# Side-chain changes in a nanobody against an actinomycete carrier domain protein

The target was a carrier domain-containing protein from Actinomycetes. The site lay mainly on a helical stretch near its C-terminus, where charged side chains surround a small patch of alanines.

Target sequence: MADDRQPWQLKIDKEAPSMTEPATAVPVPEPDDVLTGLRDALTDVLDADDLAKIDVGAVDARTPLLSLPVDSLALMELMTRIEDRFRVYIPEDRAYAFTTVGEVVDYVRDKAAAKAARKQG

Starting nanobody (VHH): EVKLVESGGGLVQPGGSLRLSCAASGFTVSGTLMGWYRQTPGKQRDLVADISSGDDISYGDSVKGRFTISRDNTKNTVYLQMNSLKPEDTAVYYCAAVRLEHGLIIYWGQGTQVTVSS

Modelled complex:
């Protein structure tokens, strides 16, 4: 009996979920994948003059968002591209609350993980 | 080592309140994606509420405005305050911790029964 399927082996009721139940494989993006997505989105959103003001390849988790030449409209377009690429929702008020690139990375990874957790059951 | 222990379930009348607790050991709830799920017989486990590593909170549609998730990092505990309870809230409630080490790992508690009945 291969009872490793998450569907609960027929009637899961018998074993209350234990403390250590491995999740089904679910794609949570690695930090570097989210960083790459953000760098790609910067390249798409910023025009040539603004791109010349920064080194996109040097953008990392510690980079303050305020250090980037991104006004409010560009910020919203940047976040929309992140939403589309990683299949996450970023409310407008949350987008304005990010202070560093790393906060965006963490948010995206947490939302992907929560989505994966909701599909168990 | 990772362990989640739920408590606070019981029988309550419609309109009543309960507070569930999830005491964690083997890791810190601070900075961990934590959640509450519920399950009725024959159905899949549904999200009730979760709180992200950055304190972003989500609720299931049927409980918004009635339930509140929170955590107390000094007690390493996550709470679910349930107000305005309805018979439809009757379920086993599970605490979950979602950890991102080598991929995704979900740890579940044993569950606590909540019964809302007149």
């Amino acid at each position: 009996m291969a009872d490793d399927r998450q569907p609960w082996q027929l009637k899961i009721d018998k074993e209350a979920p234990s403390m250590t139940e491995p999740a089904t494989a679910v794609p949570v993006p690695e930090p570097d994948d989210v960083l790459t997505g953000l760098r790609d989105a910067l390249t798409d959103v910023l025009d040539a003059d603004d791109l010349a003001k920064i080194d996109v390849g040097a953008v990392d988790a510690r980079t303050p968002l305020l250090s980037l030449p991104v006004d409010s409209l560009a910020l919203m377009e940047l976040m929309t591209r992140i939403e589309d690429r990683f299949r996450v929702y970023i409310p407008e008020d949350r987008a304005y609350a990010f202070t560093t690139v790393g906060e965006v990375v963490d948010y995206v990874r947490d939302k992907a993980a929560a989505k994966a957790a909701r599909k168990q059951g | 080592e990772v362990k989640l222990v739920e408590s606070g379930g019981g029988l309550v009348q419609p309109g009543g309140s309960l507070r569930l607790s999830c005491a964690a050991s083997g890791f810190t709830v601070s900075g961990t994606l934590m959640g509450w799920y519920r399950q009725t017989p024959g159905k899949q486990r549904d999200l009730v509420a979760d709180i992200s590593s950055g304190d972003d909170i989500s609720y299931g549609d049927s409980v918004k405005g009635r339930f509140t998730i929170s955590r107390d990092n000094t007690k390493n505990t996550v709470y679910l305050q349930m107000n305005s309870l309805k018979p439809e809230d009757t379920a086993v409630y599970y605490c979950a911790a979602v950890r991102l080490e080598h991929g995704l790992i979900i740890y579940w508690g044993q569950g606590t029964q909540v019964t809302v009945s007149s």

Residues are numbered sequentially along each chain, not by an antibody scheme. Every structure was predicted and every outcome inferred from those predictions; nothing was measured.

In the starting model, the binder's CDR2 loop faced target Arg94, Tyr107, Asp110, Lys111 and Arg118. CDR1 and CDR3 covered the alanine patch, and framework residues met the end of the helix.

## Round 1: Leu100Met

Leu100Met, in CDR3, was predicted to be neutral and was not kept. Like leucine, methionine touched target Val28 and Ala113, and in a shifted pose it added packing and a backbone hydrogen bond with Arg109. The two similarly sized nonpolar side chains appeared interchangeable.

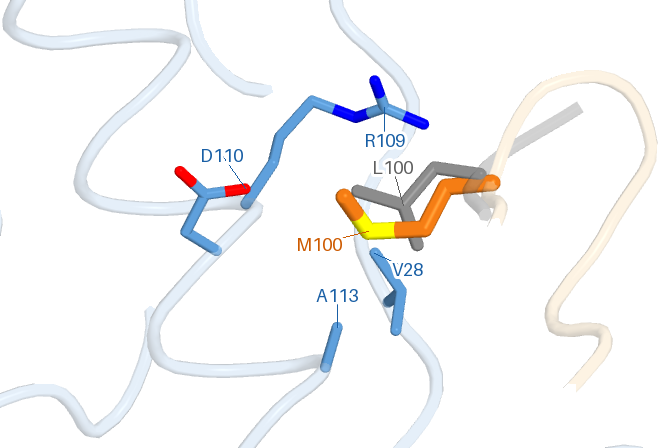
Leu100Met near target Val28, Arg109 and Ala113, with the old binder laid onto the new pose (old side chain gray, new orange, target residues blue). The close-ups each come from a single predicted structure, whose polar contacts are dashed; only those that persist from model to model count as bonds in the text.

## Round 2: Val98Tyr

Val98Tyr, also in CDR3, ranked about level with the start, which was retained. Valine had only grazed target Ala113 and Ala117, whereas tyrosine rested against Ala117. As the pose moved, binder Leu33 traded target Ala113 and Ala114 for Asp110, so gains and losses may have cancelled.

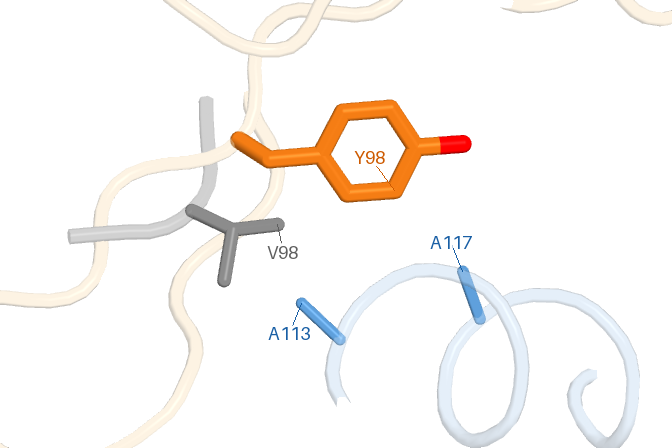
Val98Tyr beside target Ala113 and Ala117.

## Round 3: Asp56Val and Glu101Asp

Together, Asp56Val and Glu101Asp ranked far worse than the start, and no reliable complex emerged. In CDR2, Asp56 had lain against target Tyr107 and formed a salt bridge with Arg94, while Glu101 in CDR3 had no stable partner. Loss of the bridge was a plausible cause, although the changes were not separated.

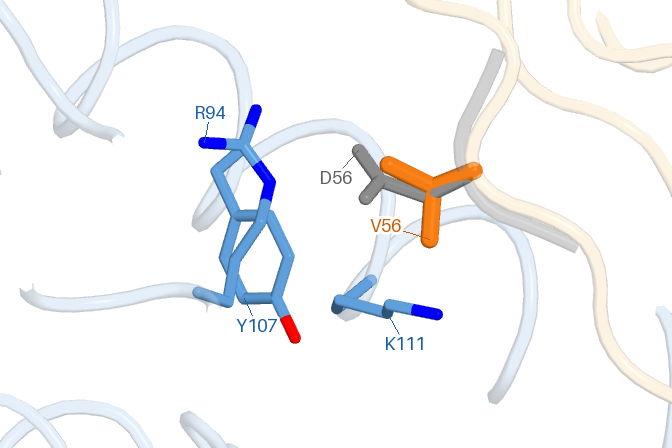
Asp56Val laid onto the earlier pose, near target Arg94 and Tyr107.

## Round 4: Ser53Tyr and Leu100Lys

The pairing of Ser53Tyr with Leu100Lys was predicted to be strongly deleterious, leaving the binder's placement uncertain. Ser53, in CDR2, had hydrogen-bonded to target Asp110, and Leu100 had covered target Val28 and Ala113. Either the bulky ring or a positive charge near target Arg109 could have been responsible.

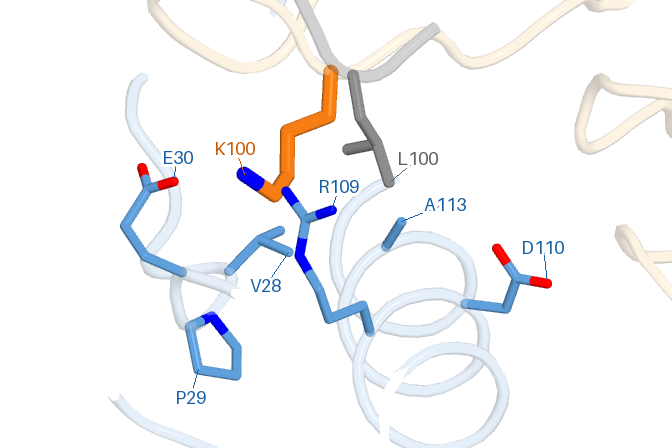
Leu100Lys laid onto the earlier pose, near target Val28, Arg109 and Ala113.

## Round 5: Ser53Asp

Ser53Asp ranked far below the start and gave no dependable pose. It replaced a hydrogen-bond partner of target Asp110 with another carboxylate, which suggested repulsion between like charges.

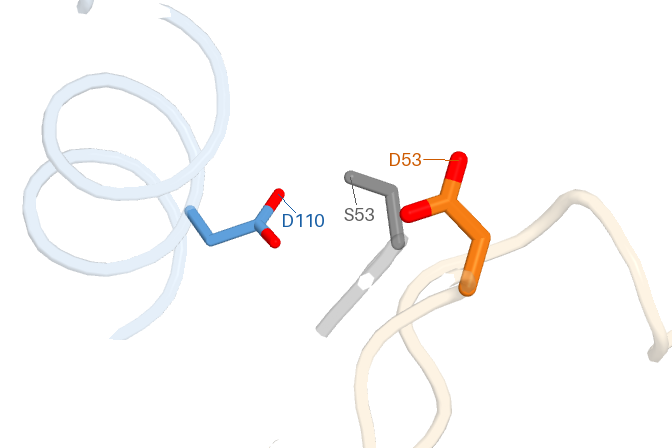
Ser53Asp beside target Asp110.

## Round 6: Ser58Glu and Leu104Phe

Ser58Glu with Leu104Phe ranked better and became the best design so far. In CDR2, Glu58 turned a hydrogen bond with target Lys111 into a salt bridge. In CDR3, where leucine had reached only target Ala113, Phe104 also covered Val28 and Ala116, while binder Leu100 left Val28 as the pose adjusted. Charge pairing, a broad ring over small nonpolar residues, or both may have helped.

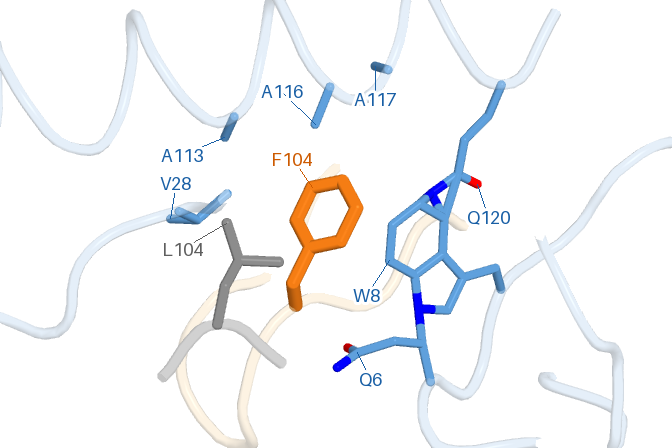
Leu104Phe with target Val28, Ala113, Ala116 and Ala117.

## Round 7: Leu100Val

Leu100Val was predicted to be deleterious relative to the round 6 design. Leucine had touched target Arg109 and Ala113. Valine stayed against Arg109 and gained a backbone hydrogen bond to it, but lost Ala113, probably because it was too short to span both.

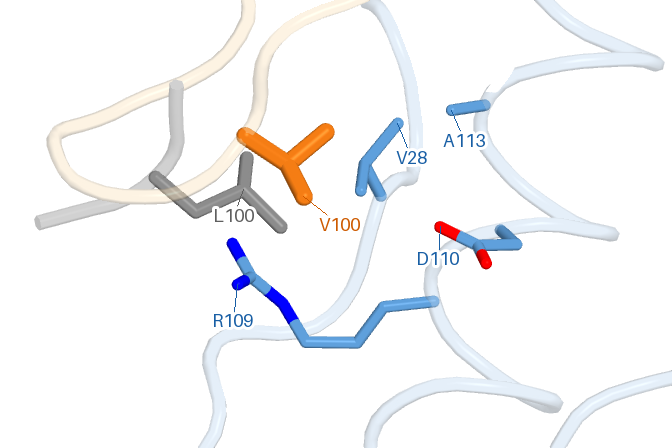
Leu100Val near target Arg109 and Ala113.

## Round 8: Ile105Leu and Ile106Trp

The adjacent CDR3 changes Ile105Leu and Ile106Trp ranked far worse, and the binder could not be placed with confidence. Ile105 had made no consistent contact, but Ile106 had fitted against target Ala117 and Gln120. Tryptophan may have been too large there, though an effect of Leu105 could not be excluded.

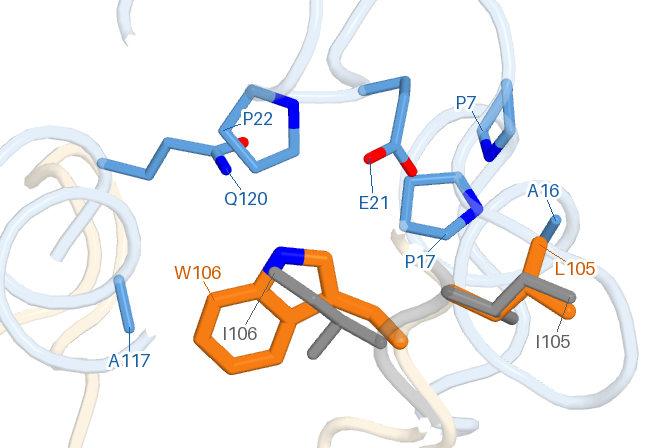
Ile106Trp and Ile105Leu with target Glu21, Ala117 and Gln120.

## Round 9: Leu100Asn

Leu100Asn was predicted to be highly deleterious, with no well-defined complex. Asparagine is close to leucine in size, so its polar amide was probably a poor substitute against target Ala113 and the aliphatic stem of Arg109.

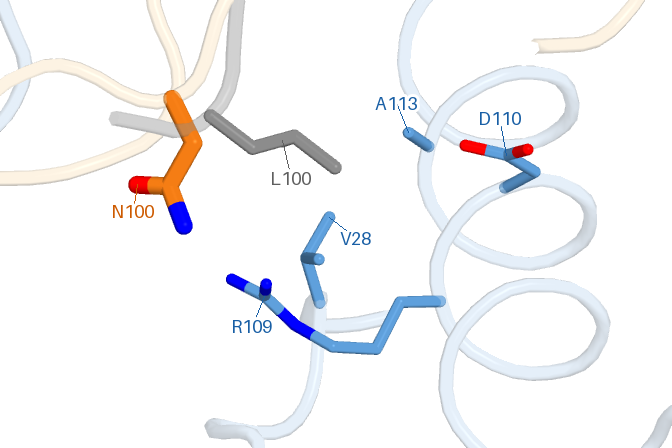
Leu100Asn laid onto the earlier pose, near target Arg109 and Ala113.

## Round 10: Ser53Asn

With Ser53Asn, the variant ranked worse than the best design so far. Asparagine still hydrogen-bonded to target Asp110, but the backbone bond disappeared. In the altered pose, binder Ser52, Asp56 and Glu58 lost target Asp110, Tyr107 and Lys111, respectively. Wider packing by binder Phe104 apparently did not offset this disturbance of CDR2.

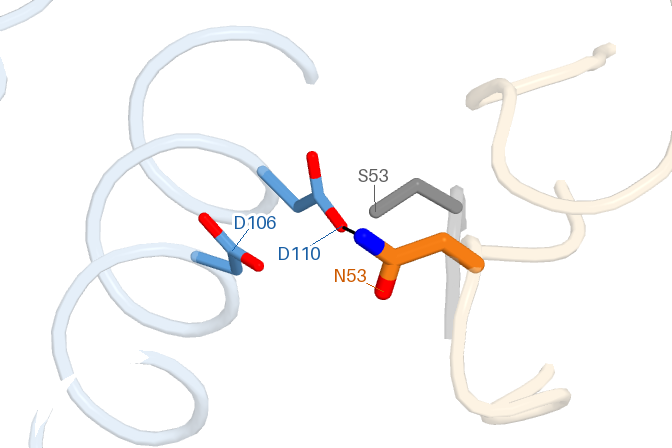
Ser53Asn beside target Asp106 and Asp110.

## Round 11: Asp56Ile

Asp56Ile ranked far worse and yielded no trustworthy pose. Isoleucine offers nonpolar surface but cannot form the salt bridge to target Arg94. As a single change, it supported the interpretation of round 3.

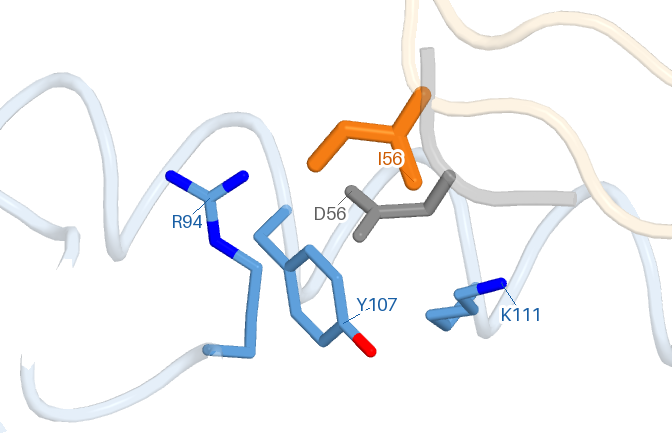
Asp56Ile with target Arg94, Tyr107 and Lys111.

## Round 12: Phe104Asp and Tyr107Leu

A large deleterious effect was predicted for Phe104Asp with Tyr107Leu, and the complex was left unresolved. The binder's Tyr107, in CDR3, had no lasting contact, whereas Phe104 had covered target Val28, Ala113 and Ala116. Burying a carboxylate there would probably be costly, but neither change was tested alone.

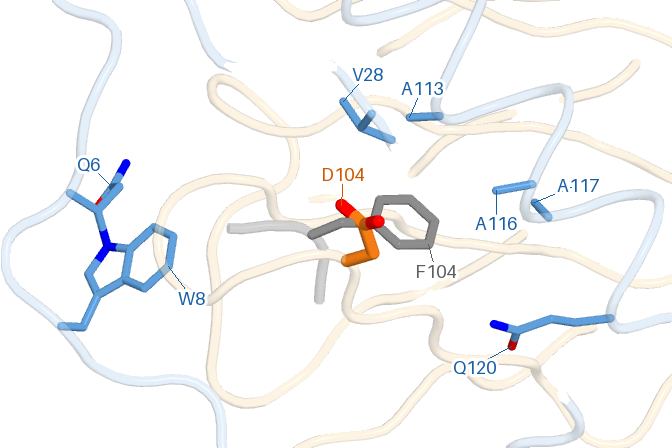
Phe104Asp with target Val28, Ala113 and Ala116.

## Round 13: Ser53Arg and Asp56Phe

Ser53Arg combined with Asp56Phe ranked worse than the round 6 design. Arg53 kept the backbone hydrogen bond to target Asp110 and formed salt bridges with Asp106 and Asp110, although it approached the like-charged Arg109. Phe56 still lay against target Arg94 and Tyr107 but lacked the salt bridge, a loss that may have outweighed the gains.

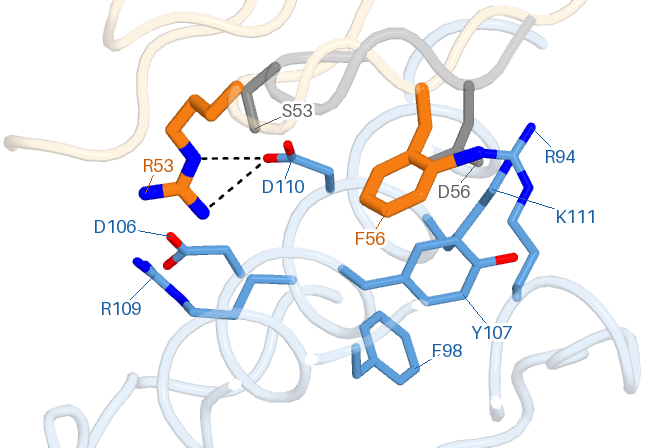
Asp56Phe and Ser53Arg with target Arg94, Asp106, Tyr107 and Asp110.

## Round 14: Ser53Arg

Ser53Arg alone was predicted to be beneficial and was carried forward. Arginine again bridged target Asp106 and Asp110 and preserved serine's backbone hydrogen bond, which seemed to outweigh its closeness to target Arg109. Because this variant differed from the previous one only at position 56, the setback in round 13 could be assigned to Asp56Phe.

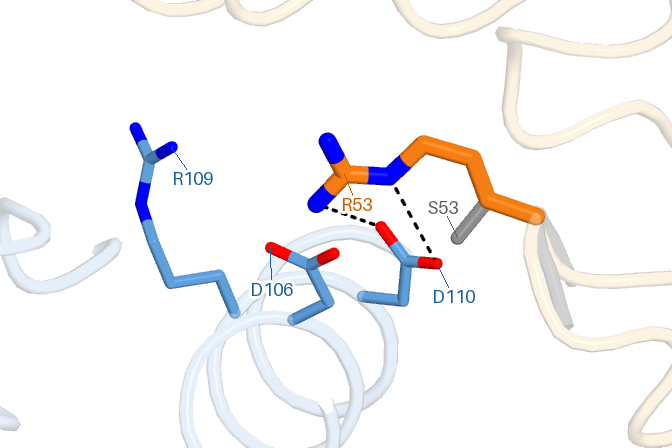
Ser53Arg with target Asp106, Arg109 and Asp110.

## Round 15: Arg53Ser and Ile106Thr

Arg53Ser with Ile106Thr ranked far below the round 14 design, and no pose was convincing. The reversion gave up the bridges to target Asp106 and Asp110, and threonine offered target Ala117 and Gln120 less nonpolar surface. Ser53 had supported a defined complex in round 6, which pointed to Thr106 as the reason the pose was lost.

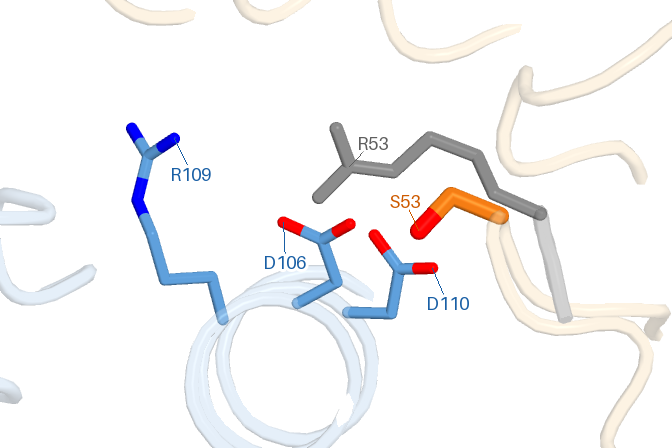
Arg53Ser laid onto the earlier pose, near target Asp106 and Asp110.

## Round 16: Leu100Trp and Phe104Ile

Leu100Trp and Phe104Ile were jointly predicted to be strongly deleterious. Trp100 kept target Arg109 and Ala113 but exchanged Val28 for Asp110. Ile104 held only target Ala113 and Ala116, whereas phenylalanine had by then also reached Val26, Val28 and Ala117. Reduced nonpolar coverage was a likely explanation, with each change's share unknown.

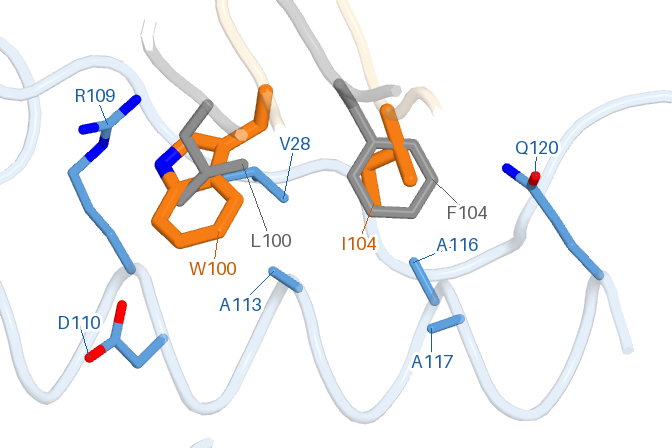
Phe104Ile and Leu100Trp with target Val28, Asp110, Ala113 and Ala116.

## Round 17: Ser52Thr

Ser52Thr, in CDR2, ranked better than the best design so far and was kept. Threonine sat against target Asp110 as serine had, and binder Leu33 gained a contact with the same residue. The added methyl group may have tightened local packing, but the contacts gave no clear explanation.

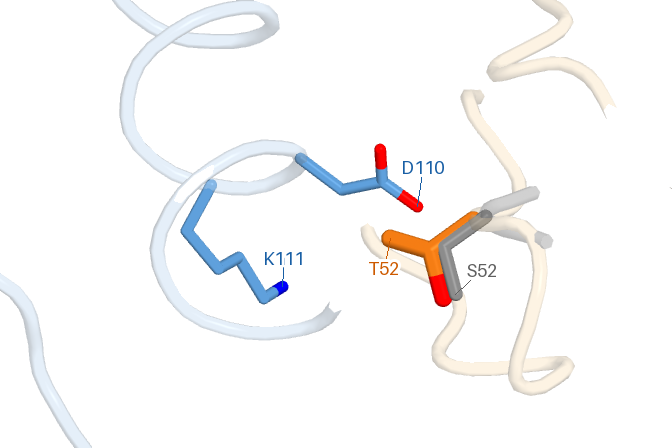
Ser52Thr beside target Asp110 and Lys111.

## The design with Ser52Thr, Ser53Arg, Ser58Glu and Leu104Phe

The best design overall carried these four changes, ranked far better than the start and had a confidently predicted interface.

Final sequence: EVKLVESGGGLVQPGGSLRLSCAASGFTVSGTLMGWYRQTPGKQRDLVADITRGDDIEYGDSVKGRFTISRDNTKNTVYLQMNSLKPEDTAVYYCAAVRLEHGFIIYWGQGTQVTVSS

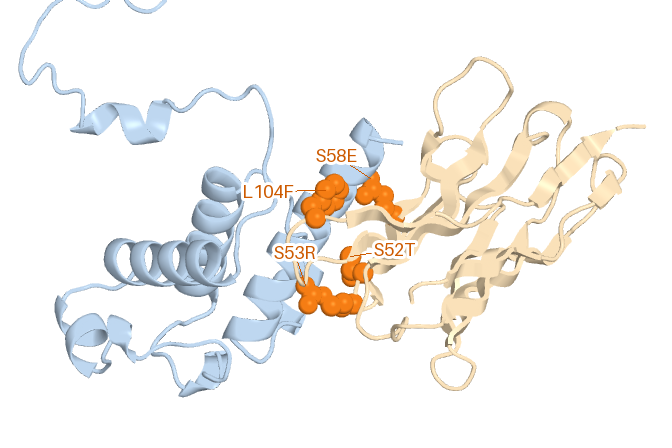
The whole final complex, with the target pale blue, the binder pale orange and the side chains that differ from the start as orange spheres.

## What the target asked of a binder

In CDR2, the predictions favored complementary charges: Arg53 against target Asp106 and Asp110, and Asp56 against target Arg94, with threonine preferred to serine at position 52. Binder Asp50 and Glu58 both paired with target Arg118 in the final model, Glu58 having earlier faced Lys111.

In CDR3, they favored nonpolar side chains fitted to target Val28 and the alanine patch. These were leucine at position 100 (methionine was equivalent in the starting design), phenylalanine at 104 and isoleucine at 106, although the last two positions were only changed alongside others. Binder Leu33, Tyr37 and Leu47 added packing along the helix and were never varied.

The predictions argued against aspartate or asparagine at binder position 53, hydrophobic replacements for Asp56, and short or polar residues at 100. Less directly, they also disfavored an acidic or smaller residue at 104, and a much bulkier or more polar one at 106.